Interviewer: The design is a 69-residue minibinder against an HTH-type transcriptional activator of the HxlR family, from Bacillales.

The target sequence is: MNIIPDQCQVNQALEIFVGKWKLLILLHLIANGTTRFGEFQRVIPTITPKVLTQQLRELEEENIIERHVYPEIPPKVEYTISTYGKTLEPIFTAMHTWGQNHLLYKQSRK

The starting binder is: SGAMSEAERRAQGLREKRMFRRLYEELRDRSSESERRFFEAAFAKFDALKEPPTPEDIDEIYYEAEVEQ

Here is the predicted structure of the unmutated complex.
């Protein structure tokens, strides 16, 4: 890796999904596609509605997810991962692989 | 990109409230009584706020409607 050790760039990436819920939201959108608010609550049952709306709005502000409001009564709101947000998937895959290897490493120790 | 200031969030909320009102005005003549009551209750909630709405205030109305269905 030919990177100057400027931890700020890594920290900026982490700030996109740091928090209790953003990683779970993003992984759900990557795995399941278009998702409504109620589905997020079902898969993350400990999140309050207010916190969930805040998390989703923050991800939308960073252009990581897209929020679609359809002109119905009542209006239908759906969320998708953006094209830009999909570029996080290789990072999540690398983190997953590292996490699995780390668990095996810990299990091999006395 | 940085976090929005509180003033910026309130301005965004007002824009979204205006979009919500335009939706109601476009649909009201084709809406049932229950659908019109939904919009009227939503605007009553907005009018009860002591400050301009936030984007989250708008979302709570949408999500309450979804959960209640």
């Amino acid at each position: 890796m030919n990177i100057i050790p400027d931890q700020c760039q890594v920290n900026q990436a982490l700030e996109i999904f740091v928090g209790k819920w953003k990683l779970l939201i993003l992984l759900h959108l990557i795995a399941n596609g278009t998702t409504r608010f109620g589905e997020f609550q079902r898969v993350i049952p400990t999140i309050t509605p207010k916190v969930l709306t805040q998390q989703l709005r923050e991800l939308e502000e960073e252009n990581i997810i897209e929020r679609h409001v359809y002109p119905e009564i009542p209006p239908k709101v759906e969320y998708t991962i953006s094209t830009y947000g999909k570029t996080l998937e290789p990072i999540f895959t690398a983190m997953h692989t590292w996490g699995q290897n780390h668990l095996l490493y810990k299990q091999s120790r006395k | 990109s940085g976090a929005m200031s509180e003033a910026e969030r309130r301005a965004q909320g007002l824009r979204e409230k205006r979009m919500f009102r335009r939706l109601y005005e476009e649909l009201r003549d084709r809406s049932s009584e229950s659908e019109r009551r939904f919009f009227e209750a939503a605007f009553a909630k907005f009018d009860a706020l002591k400050e301009p709405p936030t984007p989250e205030d708008i979302d709570e109305i949408y999500y309450e409607a979804e959960v209640e269905q």

How does it sit?

Designer: All the structures and outcomes here are computed predictions, and none comes from a binding measurement. The binder has three helices. Phe20, Leu23 and Leu27 on the first, with Glu35, Phe38 and Phe39 on the second, gather around the target loop from Pro71 to Pro75. Along the third, Pro55 meets target Arg57, Glu56 meets target Thr53, and Asp59 forms a salt bridge with target Arg67. Further on, Tyr62 rests against target Pro75 and Val77, and Tyr63 against target Phe37.

Interviewer: Each variant is compared with the parent sequence, meaning the best design so far, and every change is in the binder. What about Phe38 to Ala with Glu66 to Asp?

Designer: The pair is disfavored by the calculation, and the binder has no reliable placement. Phe38 covers target Pro74 and Pro75 in the parent, whereas Glu66, on the third helix, has no steady partner. Losing the ring is the likelier cause, though the changes aren't separated.

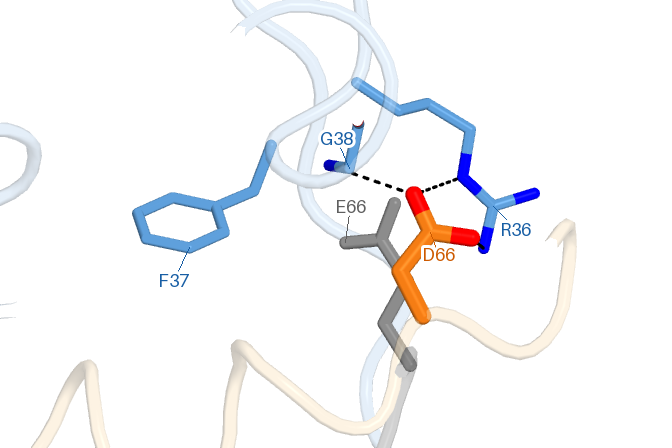
Binder Glu66 to Asp with target Arg36, Phe37 and Gly38, showing the old side chain in gray, the new one in orange and target residues in blue. Only one of the repeated predictions is pictured each time, with dashes for its possible hydrogen bonds; the discussion ignores those that don't recur across predictions.

Interviewer: How does Glu16 to Asp with Glu60 to Ile fare?

Designer: The predicted effect is about neutral, so the parent stays. On the first helix, Glu16 only grazes target Arg67, while Asp16 forms a salt bridge with it. On the third, position 60 trades a faint contact with target Lys50 for packing against target Pro49 and Thr53. Binder Arg9 also comes near the like-charged target Arg57.

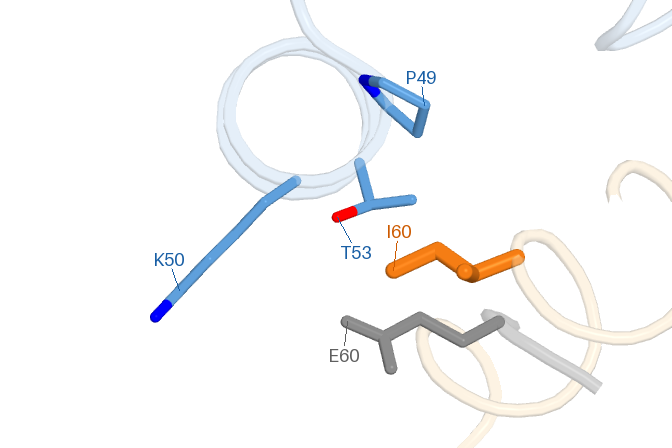
Binder Glu60 to Ile, with target Pro49, Lys50 and Thr53.

Interviewer: And Tyr63 to Met?

Designer: That is predicted to impair binding. Tyr63 lies against target Phe37, and with methionine no dependable complex emerges. A flexible chain probably makes a poor substitute for a broad ring beside that aromatic residue.

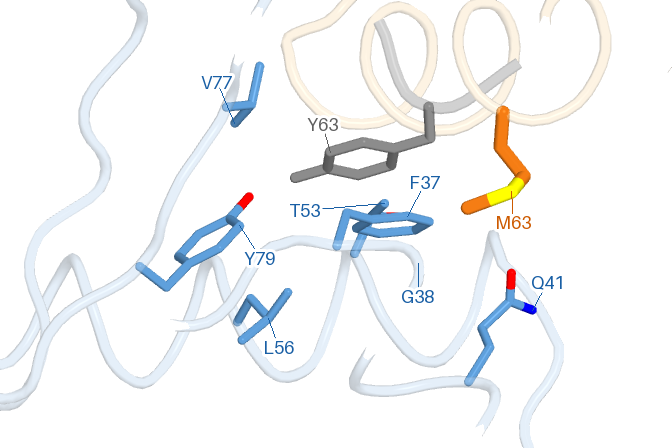
Binder Tyr63 to Met, with target residues including Phe37, Gly38 and Gln41.

Interviewer: What happens with Ser1 to Val and Asp59 to Gln?

Designer: The predicted effect is negative, and the binding arrangement becomes uncertain. Ser1, at the tip of the chain, has no lasting target contact, but Asp59 pairs with target Arg67. Neutral glutamine cannot supply that charge, which may explain the joint result.

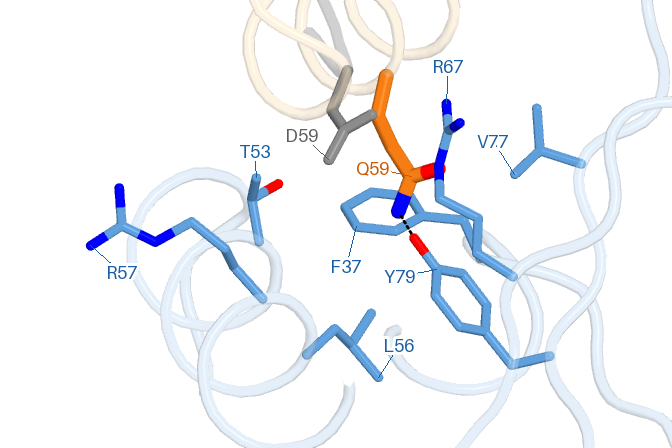
Binder Asp59 to Gln, with target residues including Phe37, Arg67 and Tyr79.

Interviewer: Take Glu16 to Lys with Phe38 to Ser.

Designer: The calculation strongly disfavors it and cannot place the binder with confidence. Serine removes the ring that covers target Pro74 and Pro75, while lysine puts a positive charge where Glu16 skims target Arg67. Either or both could be responsible.

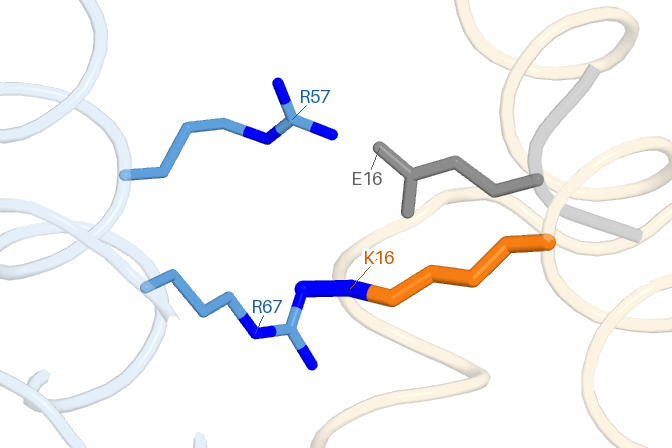
Binder Glu16 to Lys, with target Arg57 and Arg67.

Interviewer: What does Glu60 to Ile do alone?

Designer: It is predicted to improve binding greatly, and this variant becomes the parent sequence. Glutamate hardly reaches target Lys50, whereas isoleucine settles against target Pro49 and Thr53. A branched hydrocarbon seems to suit the proline ring and threonine methyl group, even though binder Arg9 again approaches target Arg57. The comparison implies that Glu16 to Asp cancels this gain in the earlier pair, for reasons its contacts don't reveal.

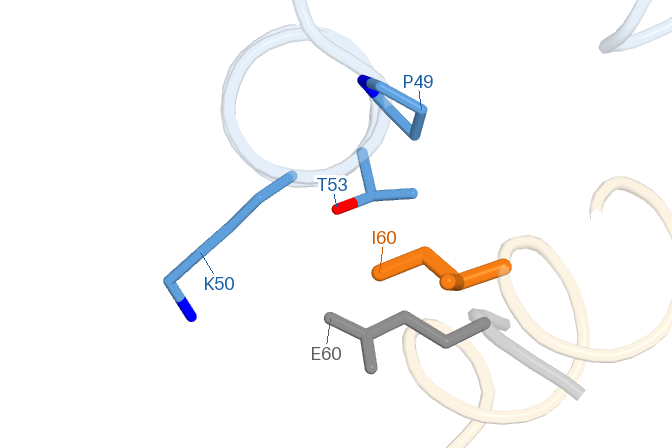
Binder Glu60 to Ile, with target Pro49, Lys50 and Thr53.

Interviewer: On that parent, what about Glu56 to Asp?

Designer: The prediction hardly moves, and Glu56 stays. Both acids touch target Thr53 and form a salt bridge with target Arg57. Aspartate adds a hydrogen bond to that threonine, but position 56 and binder Arg9 both lose their packing against the target arginine.

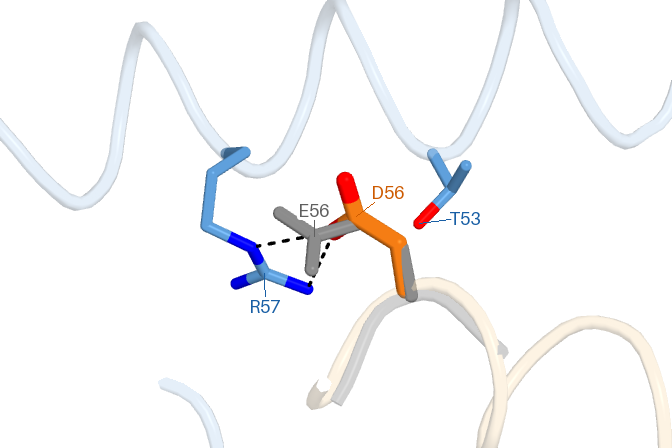
Binder Glu56 to Asp, with target Thr53 and Arg57.

Interviewer: How about Leu27 to Asn with Tyr62 to Leu?

Designer: This pair is favored by the calculation, and both changes join the parent sequence. Position 27 still meets target Ile73, and position 62 still meets target Pro75. Nearby, binder Phe39 gains contact with both, while binder Tyr24 leaves target Ile73. The helices may fit the loop better, but neither change can take the credit alone.

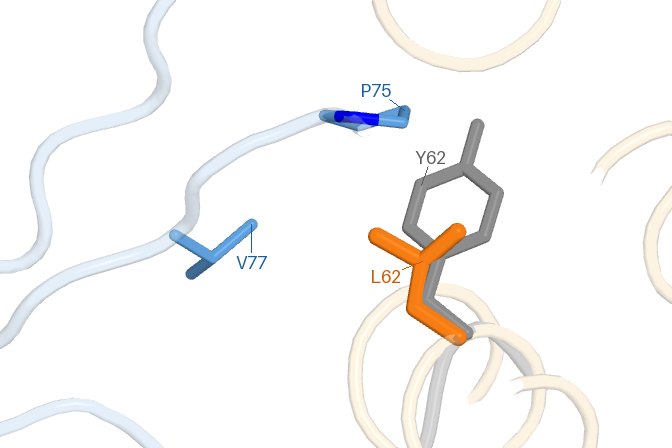
Binder Tyr62 to Leu, with target Pro75 and Val77.

Interviewer: And Glu56 to Leu with Ile58 to Arg?

Designer: The predicted effect is strongly negative, with no trustworthy bound structure. Leucine cannot keep Glu56's salt bridge to target Arg57. Ile58, also on the third helix, just brushes target Arg67, so an arginine there might be repelled. Both changes make the binder less negative opposite a positive patch.

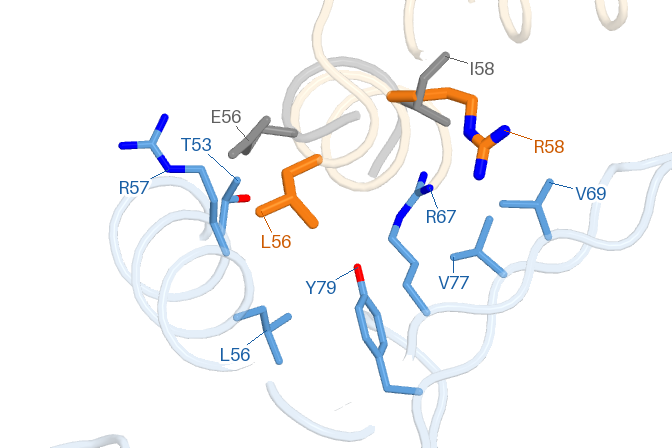
Binder Glu56 to Leu and Ile58 to Arg, with target residues including Thr53, Arg57 and Arg67.

Interviewer: What comes of Asp59 to Leu with Ile60 to Ser?

Designer: They are predicted to impair binding severely. Leu59 touches target Phe37, Thr53, Val77 and Tyr79, but gives up aspartate's salt bridge to target Arg67 and hydrogen bond to target Tyr79. Ser60 loses target Pro49 and scarcely reaches Thr53, and binder Glu56 loses its salt bridge too. The added greasy contact apparently cannot repay these losses.

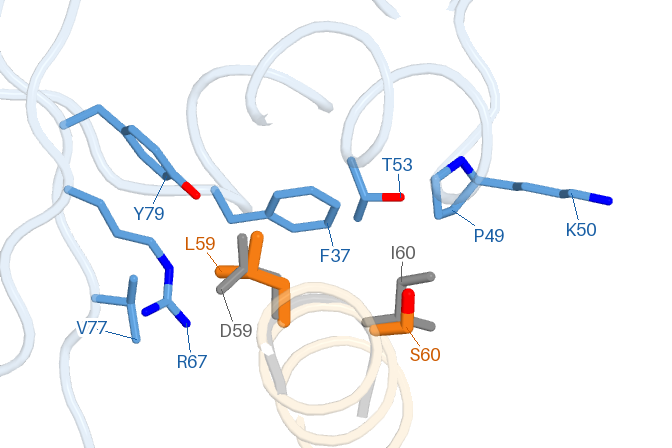
Binder Asp59 to Leu and Ile60 to Ser, with target residues including Pro49, Thr53, Arg67 and Tyr79.

Interviewer: Consider Phe20 to Pro with Phe38 to Tyr.

Designer: That variant is heavily disfavored by the calculation. Position 20 shifts from target Val69 to Pro71 while keeping Pro75, and Tyr38 holds target Pro74 but loses Pro75. Binder Tyr24 replaces Glu35 against target Ile73. Proline may distort the first helix, and tyrosine's hydroxyl may fit poorly against the nonpolar loop.

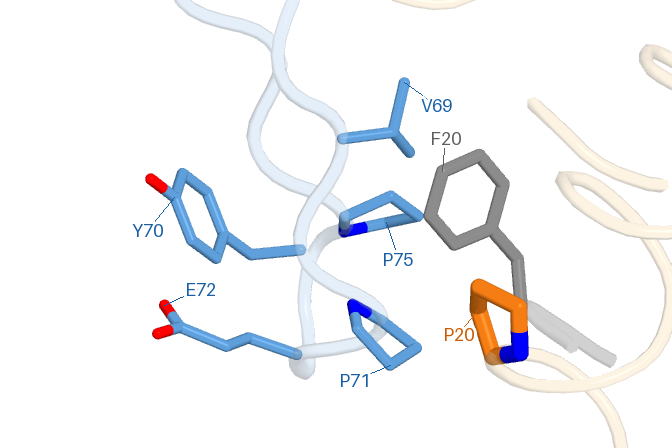
Binder Phe20 to Pro, with target residues including Val69, Pro71 and Pro75.

Interviewer: What about Phe20 to Asp with Leu23 to Glu?

Designer: A large negative effect is predicted, and the binder's position is unresolved. In the parent, Phe20 lies against target Val69 and Pro75, and Leu23 against target Pro71 and Ile73. Burying acids on that nonpolar surface would probably strip away their water without offering a partner charge.

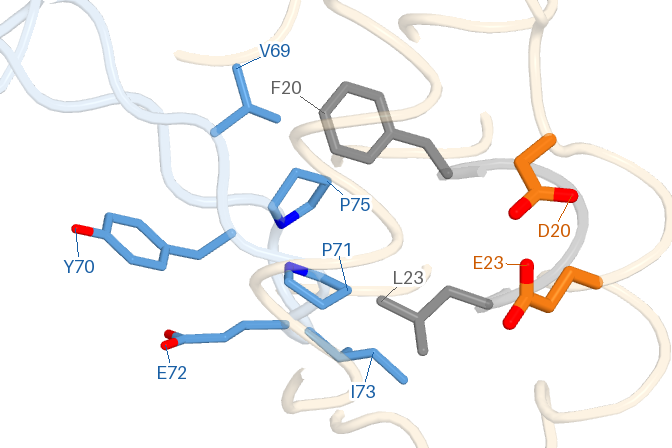
Binder Phe20 to Asp and Leu23 to Glu, laid onto the parent's pose, with target residues including Val69, Pro71, Ile73 and Pro75.

Interviewer: And Pro55 to Glu?

Designer: It is predicted to impair binding. Pro55's backbone hydrogen bond to target Arg67 gives way to a salt bridge and packing with the same residue. However, the new acid sits near the target's own Glu60, and binder Leu62 loses target Pro75. Repulsion and lost packing may outweigh the new charge pair.

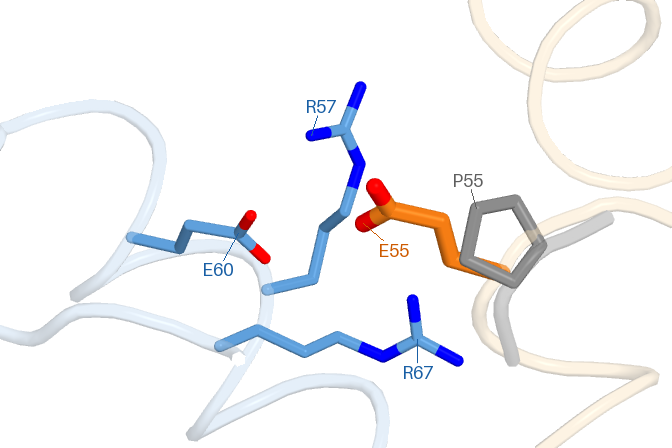
Binder Pro55 to Glu, with target Arg57, Glu60 and Arg67.

Interviewer: How do Glu16 to Tyr and Met19 to Asn fare?

Designer: The calculation disfavors them sharply. In this parent, Glu16 forms a salt bridge with target Arg67 and touches Val69, and tyrosine keeps only the latter contact. Met19, a turn along the first helix, rests on target Pro71, while asparagine finds no stable partner. Binder Phe20 also loses target Val69, so both charge pairing and packing may contribute.

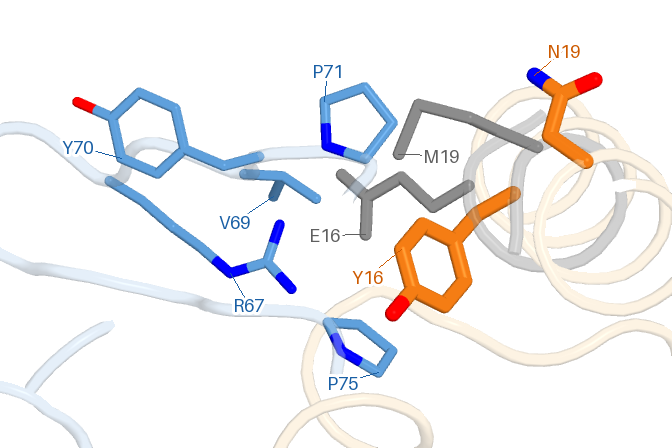
Binder Glu16 to Tyr and Met19 to Asn, with target residues including Arg67, Val69 and Pro71.

Interviewer: What of Met19 to Leu with Glu56 to Asp?

Designer: Predicted binding is essentially unchanged, and neither is carried forward. Leucine meets target Pro71 as methionine does, and aspartate retains the contact with target Thr53 and the salt bridge to Arg57. Each seems to preserve the chemistry that matters.

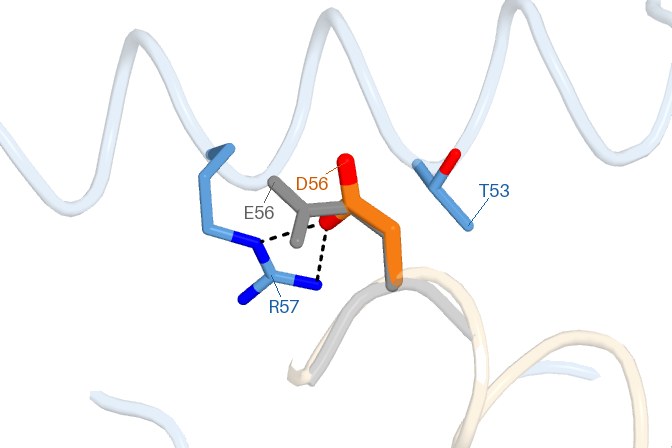
Binder Glu56 to Asp, with target Thr53 and Arg57.

Interviewer: Take Ala3 to Ser with Phe20 to Val.

Designer: The predicted effect is positive, and both enter the parent sequence. Position 3, in the opening loop, only grazes target Glu61 either way. Val20 keeps target Pro75 but gives up Val69. Binder Leu23 gains target Pro75 as binder Phe39 loses it, and binder Asp59 gains target Thr53. A smaller nonpolar residue at 20 may let its neighbors settle, although its effect isn't isolated.

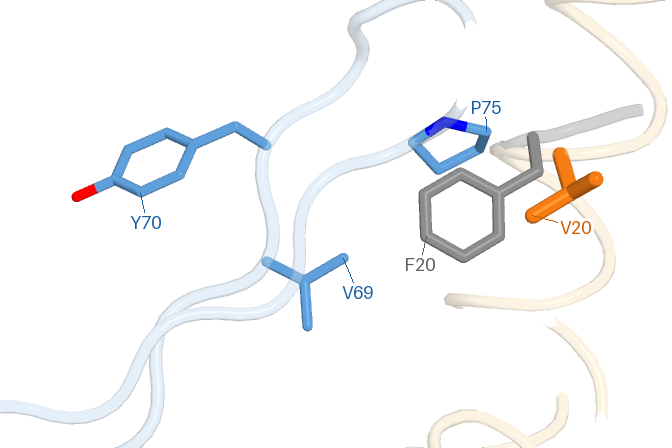
Binder Phe20 to Val, with target Val69, Tyr70 and Pro75.

Interviewer: And Leu23 to Tyr with Glu66 to Ile?

Designer: Together they are disfavored by the calculation. Tyr23 keeps target Pro71 and trades Pro75 for Glu72 and Ile73, while binder Asn27 loses that isoleucine. Ile66 rests on target Pro74, which glutamate only skims. Binder Met19 gains target Val69, and binder Ile60 gains target Lys50. Those additions don't explain the decline, though the bulky tyrosine may disturb the fit around the loop.

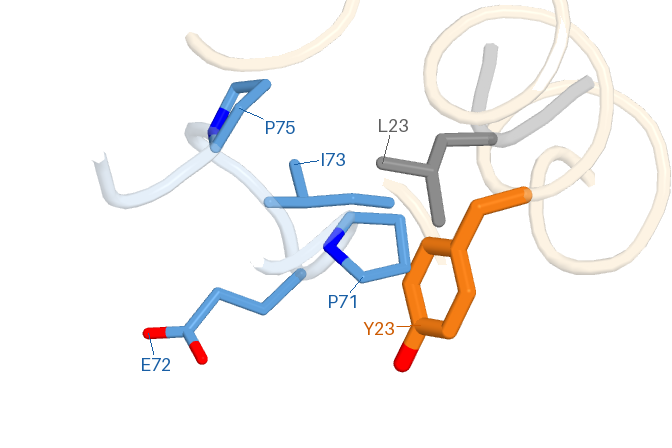
Binder Leu23 to Tyr, with target Pro71, Glu72, Ile73 and Pro75.

Interviewer: What happens with Phe38 to Val and Ile60 to His?

Designer: They are predicted to impair binding greatly. Val38 keeps target Pro74 but loses Pro75, and His60 keeps target Pro49 but loses Thr53. Binder Asp59 and Leu62 also lose target Thr53 and Pro75, respectively. Binder Leu23 picks up target Ile73, and binder Phe39 target Pro75, but this apparently cannot make up for thinner packing at both patches.

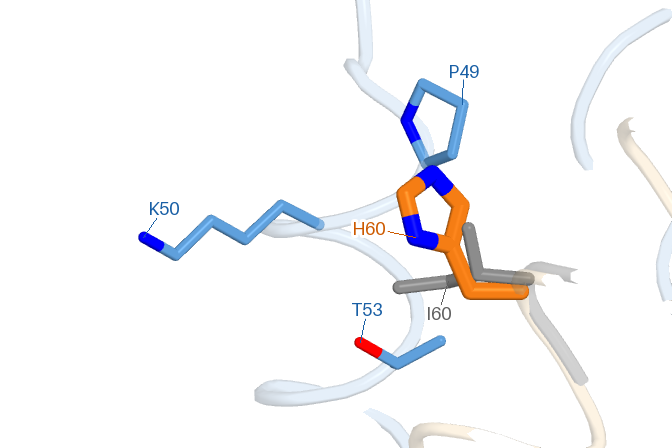
Binder Ile60 to His, with target Pro49, Lys50 and Thr53.

Interviewer: Which design ranks highest overall?

Designer: The one carrying Ala3 to Ser, Phe20 to Val, Leu27 to Asn, Glu60 to Ile and Tyr62 to Leu. The calculation favors it strongly over the start and models its interface with confidence.

Its sequence is: SGSMSEAERRAQGLREKRMVRRLYEENRDRSSESERRFFEAAFAKFDALKEPPTPEDIDIILYEAEVEQ

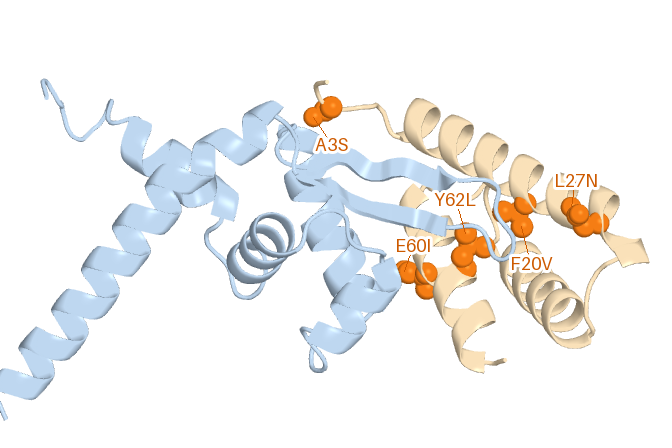
The whole final complex, with the target in pale blue, the binder in pale orange and the side chains that differ from the start as orange spheres.

Interviewer: So what does this target want from a binder?

Designer: The predictions favor two nonpolar patches with well-placed acids between them. At one patch, binder Ile60 covers target Pro49 and Thr53, and aromatic Tyr63 meets target Phe37. Single changes support both choices.

At the other, the target's proline-rich loop, they favor the binder's Phe38 ring, methionine or leucine at 19, and modest aliphatic side chains such as Val20, Leu23 and Leu62. That evidence comes from paired changes, so it is less certain for any one position.

Between the patches, again judging mostly from pairs, they favor binder Glu16 and Asp59 facing target Arg67, and either acid at 56 facing target Arg57. They argue against removing those acids, adding positive charge near those arginines, putting acids or a helix-breaking proline against the nonpolar loop, or shrinking Phe38. Even a new salt bridge can come with a predicted loss, as at binder position 55, where the added acid also lies beside one of the target's.